Editing a minibinder against a bacterial MIP18 family-like protein

The surface this binder covers is made mostly of loops, with a few helix residues alongside. It mixes prolines, leucines and a tryptophan with acidic side chains and exposed backbone. It belongs to a bacterial MIP18 family-like domain-containing protein, and the 80-residue minibinder meets it with beta strands and their connecting loops.

Target sequence: METCLREEHCLEVLKTCYDPELPVNIVDLGLIYACRLTKRPEGGHEVLVQMTLTAPGCPMSDQLKREVEEKLMDLSGVHRARVELVFDPPWDTSRMTEAARLQLGLM

Starting binder: GSHRARLTRYYRRRGNVHMTFRTRDYVFFFVLYPDLTLSVHVFRRSSSRFLAYERIRLRRRRGYVRIARRLIRRLLRELQ

Here is the predicted structure of the unmutated complex.
């Protein structure tokens, strides 16, 4: 049985990861700038996630990064998962989905 | 004062205390860490605009809600 790993599978996993300070998952908060899958010749995939934070220097940033990597590694077909923290462009509220706005009480 | 921000959400997660306060125009998301760091995110409700993020270090855990309310009062003055 071949593994049919696609970006949407990774995004579903990422939606289970919450911002350590705001009560919203990191996808709806707009923290995910890129999610790239690279198929390995030996089998499986490498997943690279470029992720930002609402404010640089959050005390929990390393813990969030590790949580994301671990959960992505739980997907069948993922050989390696890496999260790169990026701060350019800076996060802003226009990146939030409507669901995030509702969950934060901003609508 | 009598126009206090209303505490609308309170919970603990992974050793941290999370508190959400609301006023008519703003929402404040606080986290109190075990090392007594207290962080706050401030949003304007009508526009969803992220306005401010601050961290302060408390001297002691006792009274952290009162300290959060004092910080809200200061921030409200600055946002005028």
């Amino acid at each position: 049985m071949e593994t049919c790993l696609r970006e949407e599978h990774c995004l579903e996993v990422l939606k289970t990861c919450y911002d350590p300070e705001l009560p919203v998952n990191i996808v709806d908060l707009g923290l995910i700038y890129a999610c790239r899958l690279t198929k390995r010749p030996e089998g499986g995939h490498e997943v690279l996630v470029q992720m930002t934070l609402t404010a640089p220097g959050c005390p929990m940033s390393d813990q969030l990064k590790r949580e994301v990597e671990e959960k992505l590694m739980d997907l069948s077909g993922v050989h390696r998962a890496r999260v790169e923290l990026v701060f350019d462009p800076p996060w802003d509220t226009s990146r939030m989905t409507e669901a995030a706005r509702l969950q934060l009480g901003l609508m | 004062g009598s126009h206090r921000a209303r505490l609308t959400r309170y919970y603990r997660r992974r050793g941290n205390v999370h508190m959400t306060f609301r006023t008519r125009d703003y929402v404040f998301f606080f986290v109190l860490y075990p090392d007594l760091t207290l962080s706050v995110h401030v949003f304007r409700r009508s526009s969803s605009r992220f306005l401010a993020y601050e961290r302060i270090r408390l001297r002691r855990r006792r009274g952290y809600v009162r300290i959060a309310r004092r910080l809200i009062r200061r921030l409200l003055r600055e946002l005028q």

All structures and binding effects described here are computed predictions, not experimental measurements. Each step edits the parent, meaning the best design so far.

Step 1. What does R49F do in a binder loop? Result: the edit is predicted to be neutral, and the parent stays. Arginine and phenylalanine both only graze the target's Thr93, so the ring finds little to cover. The binder's neighbouring Ser48 loses its backbone hydrogen bond to Thr93 at no evident net cost.

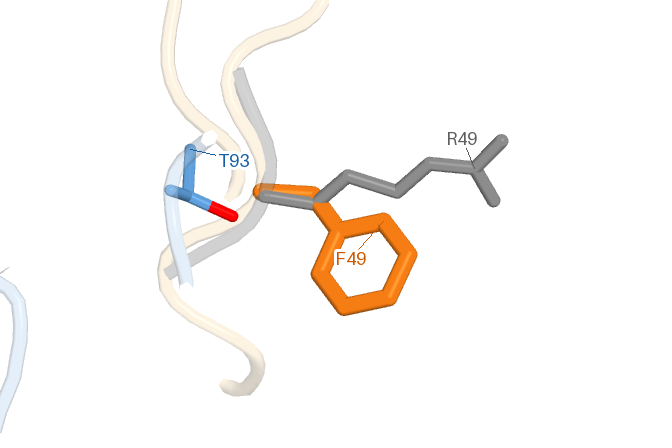
R49F beside the target's Thr93, with the old side chain in gray, the new one in orange and the target in blue. In every panel, a dashed line is a polar contact in that particular model; the text follows the consensus of the predictions, so the two can differ.

Step 2. How does H41W+R55F fare on the binder's fourth and fifth strands? Result: computed binding goes down sharply, and both edits are dropped. In the parent, His41 lies against the target's Glu21 and Leu22 and hydrogen-bonds to its Thr54, while Arg55 bonds to the target's Gly57 backbone and rests on its Pro59. The edited binder cannot be placed reliably, so its contacts are unknown. Added bulk and lost hydrogen bonds are plausible causes, but neither edit can be singled out.

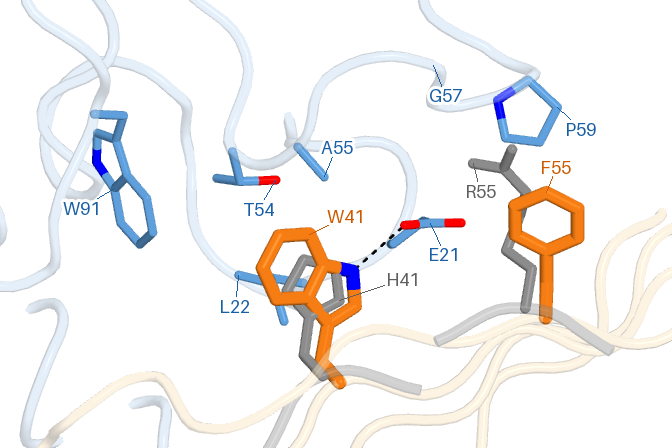
H41W+R55F among target residues including Glu21, Leu22, Thr54, Gly57 and Pro59.

Step 3. What happens when F43Y adds a hydroxyl on the fourth strand? Result: it is predicted to be highly damaging and is discarded. The binder's Phe43 nestles among the target's Leu22, Trp91, Thr93 and Leu106. Tyrosine loses Trp91, as does the binder's Phe50, and new hydrogen bonds from the binder's Arg45 to the target backbone at Gly105 and Met107 do not compensate. This largely nonpolar pocket probably has little room for a hydroxyl.

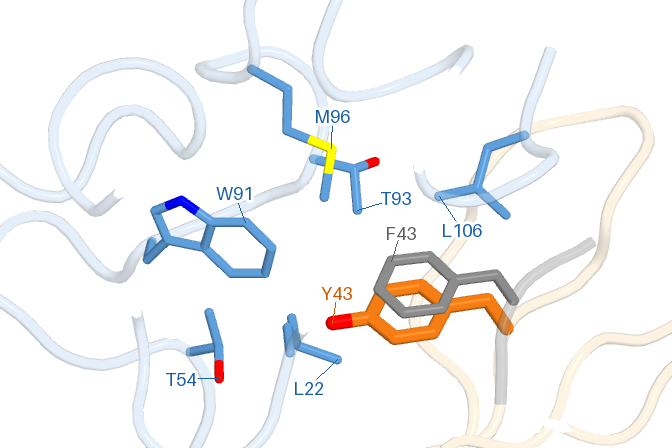
F43Y with the target's Leu22, Thr54, Trp91, Thr93, Met96 and Leu106.

Step 4. What follows from the loop edit S46R? Result: it is predicted to strengthen binding and is carried forward. The binder's Ser46 has no lasting contact, whereas Arg46 forms a backbone-to-backbone hydrogen bond with the target's Leu106. Because that bond does not use the side chain, arginine may act through the shape of the loop.

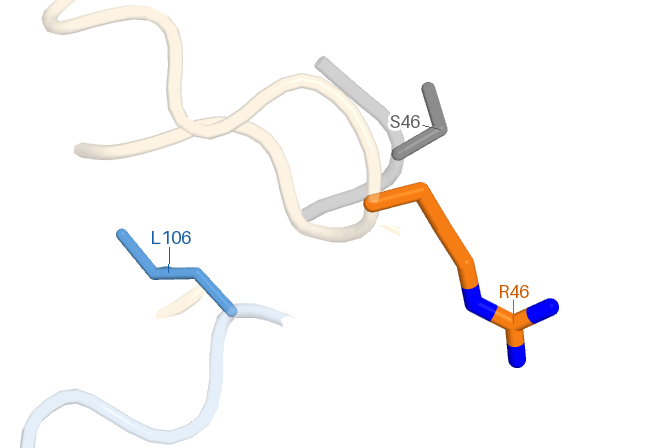
S46R next to the target's Leu106.

Step 5. How does R14N, which removes a charge from another loop, affect the design? Result: computed binding is about unchanged, so Arg14 stays. The binder gives up a salt bridge with the target's Glu67, and the shorter asparagine only brushes Gln63 in the same target helix. The bridge may be worth little, as is common where water competes for the charges.

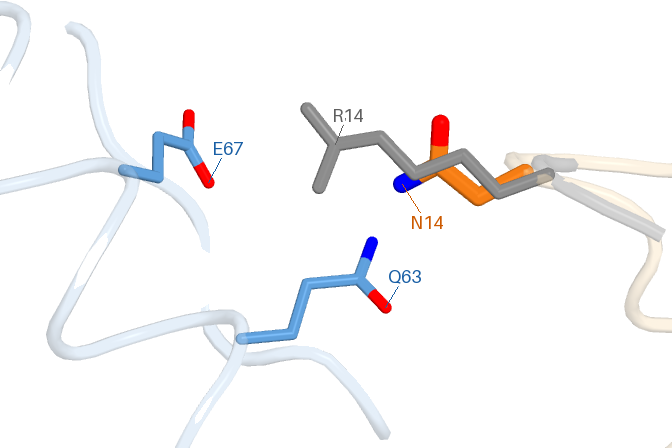
R14N near the target's Gln63 and Glu67.

Step 6. What does F43W do with a larger ring on the fourth strand? Result: it is predicted to weaken binding greatly and is not kept. Tryptophan retains the target's Trp91, Thr93 and Leu106 and reaches its Met96 and Leu104, but loses Leu22. The binder's Val27 also parts from the target's Leu106. The larger ring seems to disturb the fit despite its wider reach.

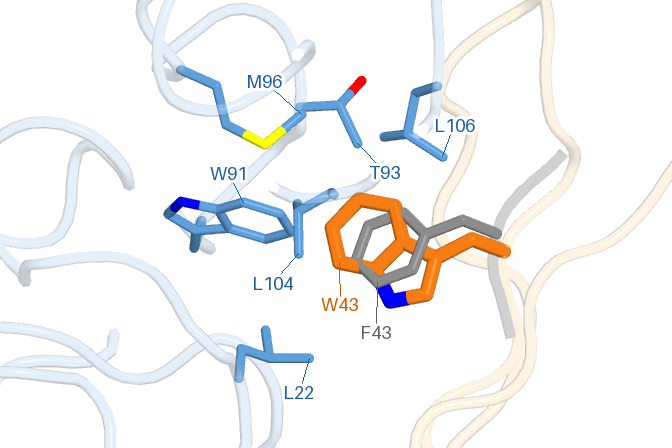
F43W amid the target's Leu22, Trp91, Thr93, Met96, Leu104 and Leu106.

Step 7. What about R9H on the first strand? Result: the edit is predicted to be tolerated, with no gain, and the parent stands. The binder's Arg9 leans on the target's Pro23, while histidine makes no persistent contact. That suggests this particular contact contributes little.

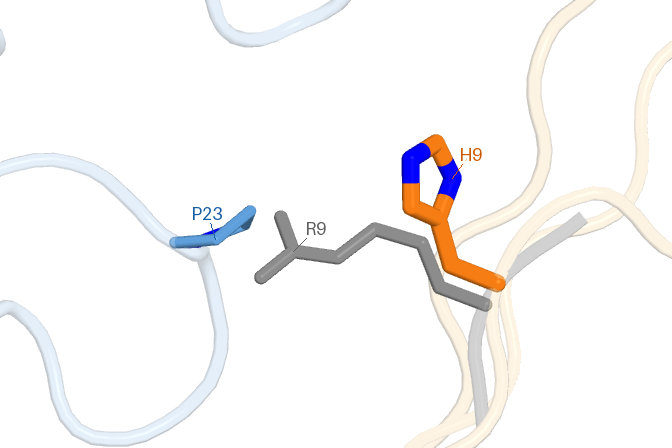
R9H beside the target's Pro23.

Step 8. What comes of adding a methyl group to the fourth strand with S39T? Result: computed binding goes up, and the edit joins the parent. Threonine keeps serine's hydrogen bond to the target's Glu21 and adds close contact with both Glu21 and Pro59, although the binder's Arg55 comes away from that proline. The methyl probably fills a small gap while the hydroxyl goes on serving the carboxylate.

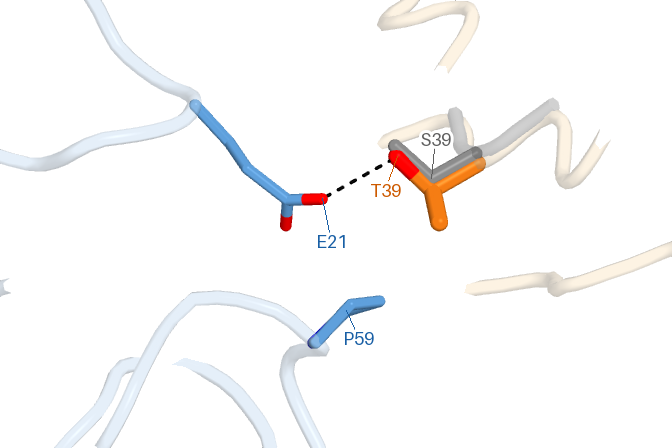
S39T with the target's Glu21 and Pro59.

Step 9. How does F50L, trading a loop ring for a branched chain, turn out? Result: it is predicted to be neutral, and Phe50 remains. Leucine still meets the target's Trp91 and adds its Thr54, while the binder's Phe43 loses touch with the target's Thr93. Either nonpolar side chain appears adequate beside the tryptophan.

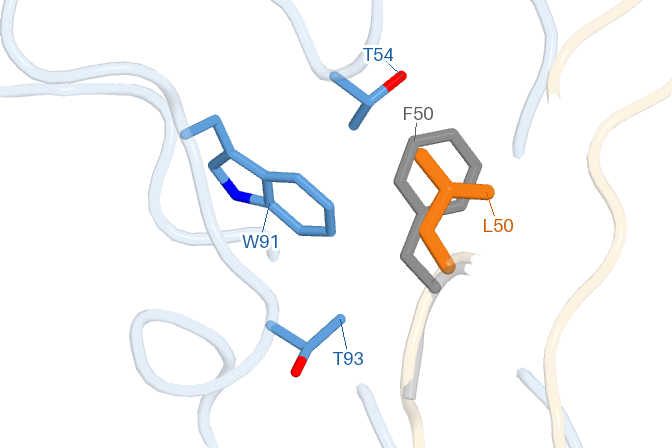
F50L with the target's Thr54, Trp91 and Thr93.

Step 10. What does R14N+T39Y do across a loop and the fourth strand? Result: computed binding holds about level, and neither edit is adopted. Asn14 again trades the salt bridge with the target's Glu67 for a faint touch on its Gln63. The binder's Tyr39 leaves the target's Glu21 but stays against Pro59, and the binder's Arg55 loses its bond to the target's Gly57. Threonine and tyrosine share a Pro59 contact that serine lacks, so covering the proline may matter more here than the hydrogen bond.

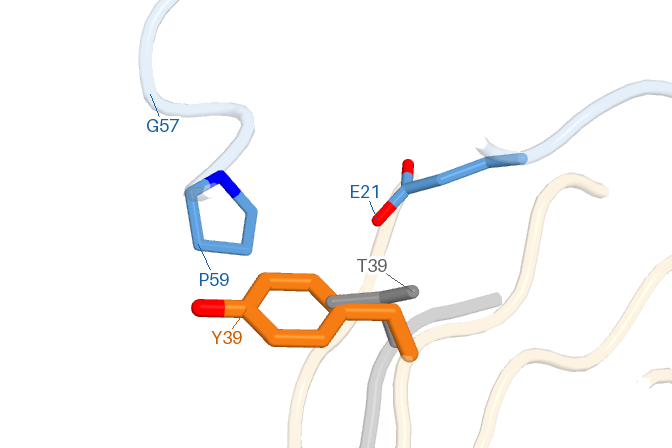
T39Y with the target's Glu21, Gly57 and Pro59.

Step 11. What happens when F43I puts a smaller, branched side chain on the fourth strand? Result: it is predicted to be deleterious, so Phe43 stays. Isoleucine holds on to the target's Leu106 but loses Leu22, Trp91 and Thr93, probably leaving the pocket underfilled. The penalty is milder than with tyrosine or tryptophan, hinting that crowding this site costs more than leaving space.

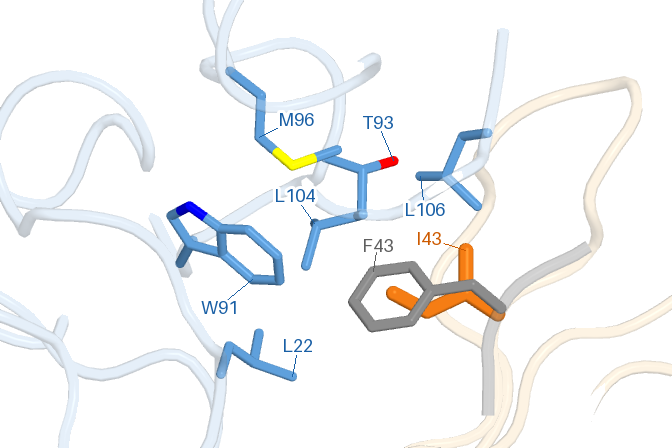
F43I amid the target's Leu22, Trp91, Thr93, Met96, Leu104 and Leu106.

Step 12. How does R13M+N16M fare on the first and second strands? Result: the pair is predicted to be neutral and is left behind. The binder's Arg13 skims the target's Tyr18, Asp19, Pro20 and Glu67, while Met13 has no stable partner. The binder's Met16 firms up a marginal contact with the target's Met60, and the binder's Tyr53 settles against the target's Gly57. These changes may be minor or may cancel out.

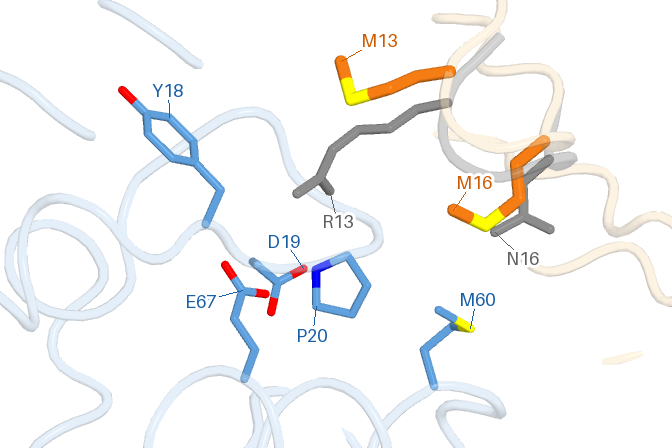
R13M+N16M with the target's Tyr18, Asp19, Pro20, Met60 and Glu67.

Step 13. What does T20I+R49A do on the second strand and in a loop? Result: the pair is predicted to be beneficial, and both edits enter the parent. Where Thr20 has no lasting contact, the binder's Ile20 just reaches the target's Pro23. Ala49, like the arginine before it, only grazes the target's Thr93. Such faint contacts do not explain the gain, and neither edit can take the credit alone.

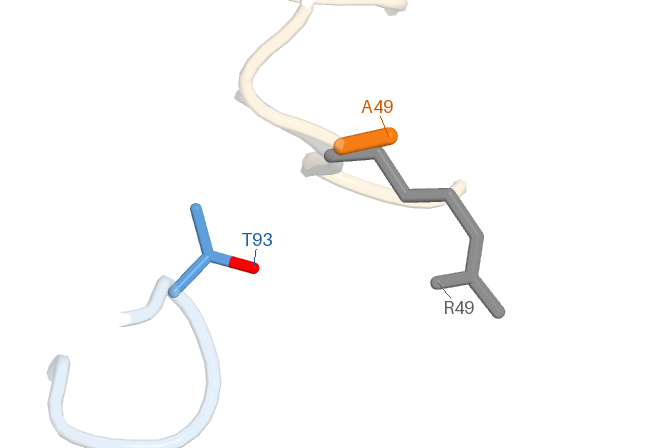
R49A beside the target's Thr93.

Step 14. What follows when V27I+F29W enlarges side chains on the third strand? Result: computed binding goes down steeply, and the parent is retained. The binder's Val27 sits against the target's Leu106, but Ile27 only skims Leu104, Gly105 and Leu106. Trp29 keeps phenylalanine's contacts with the target's Leu22, Pro23 and Leu104 and adds a hydrogen bond to its Glu21 backbone. Elsewhere in the binder, His18 meets that glutamate and Arg46 loses its backbone bond to the target's Leu106. Bulk from either edit may displace the target's C-terminal tail.

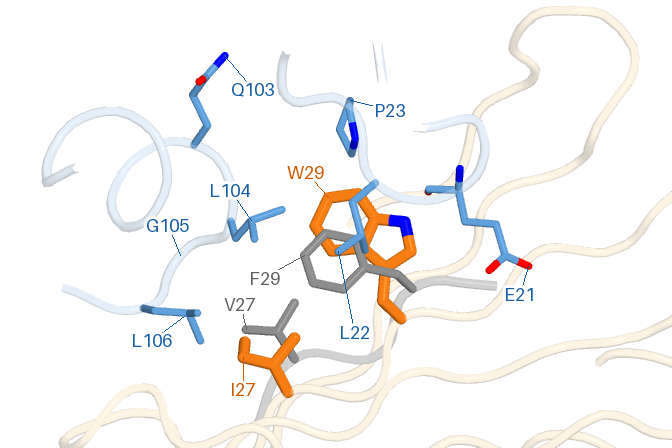
V27I+F29W with the target's Glu21 to Pro23 and Gln103 to Leu106.

Step 15. How does Y11A+V31H play out on the first and third strands? Result: it is predicted to be strongly deleterious and is dropped. Ala11 gives up tyrosine's light touch on the target's Pro23. His31 lies against the target's Glu21, as valine does, and adds a hydrogen bond to its Pro20 backbone, while the binder's Arg14 loses its salt bridge. That bridge looks dispensable in step 5, so likelier causes are burying a larger, polar ring or removing the tyrosine's support within the binder. This step cannot separate them.

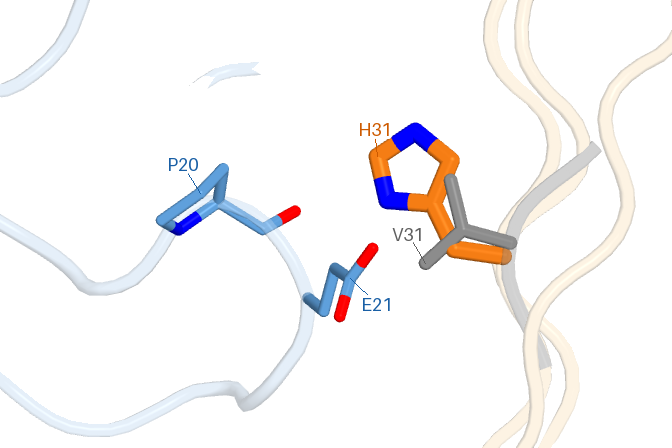
V31H with the target's Pro20 and Glu21.

Step 16. What happens when R46S restores the original loop residue? Result: the reversal is predicted to be neutral, and the parent keeps Arg46. Serine loses the backbone bond to the target's Leu106 and only brushes its Met107, and the binder's Val27 slips off Leu106. However, the binder's Arg45 gains a backbone-to-backbone bond with the target's Met107, which may compensate. The gain in step 4 therefore seems to depend on context more than on arginine itself.

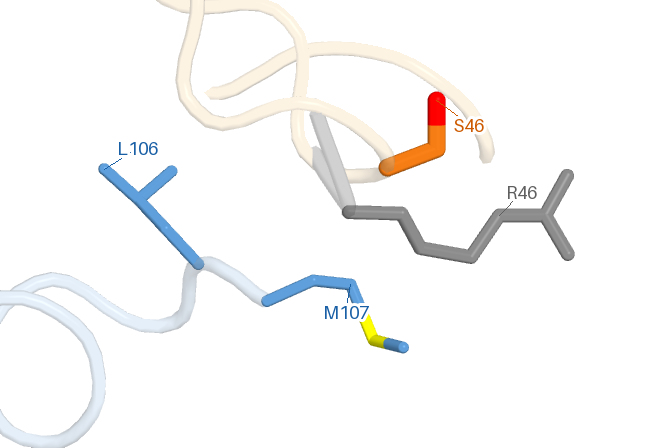
R46S with the target's Leu106 and Met107.

The best design is the parent from step 13, carrying T20I+S39T+S46R+R49A. It is predicted to bind far better than the start, and its interface is modelled with confidence.

Final binder: GSHRARLTRYYRRRGNVHMIFRTRDYVFFFVLYPDLTLTVHVFRRRSSAFLAYERIRLRRRRGYVRIARRLIRRLLRELQ

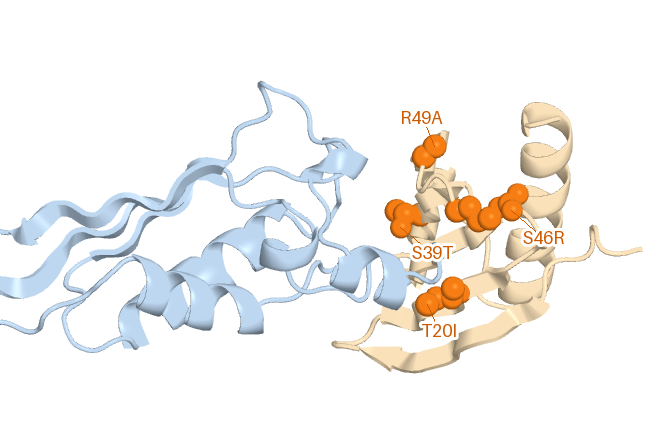
The whole final complex, with the target in pale blue, the binder in pale orange and the side chains that differ from the start as orange spheres.

So what does this target want from a binder? The predictions favor closely fitted nonpolar side chains over its Leu22, Pro23, Trp91, Leu104 and Leu106. Binder position 43 is the clearest case, with phenylalanine preferred to tyrosine, tryptophan and isoleucine. The binder's Val27 and Phe29 complete this patch, and position 50 accepts phenylalanine or leucine.

Around the target's Glu21, the favored design combines hydrogen bonds from the binder's Tyr33, Thr39 and Tyr53 with close contact from its Val31 and His41. Position 39 does better with a side chain that reaches the target's Pro59. Further hydrogen bonds tie the binder's His41 to the target's Thr54, its Arg55 to the target's Gly57, and its loop at Arg46 and Ser48 to the target's Leu106, Thr93 and Arg101.

Binder positions 9, 13, 14, 16 and 49 appear forgiving of the edits tried. The predictions argue against replacing Phe43 and against the pairs H41W+R55F, V27I+F29W and Y11A+V31H. Every large predicted loss includes a bigger side chain in the core of the interface, so the models favor avoiding extra bulk there, even when it offers a new hydrogen bond.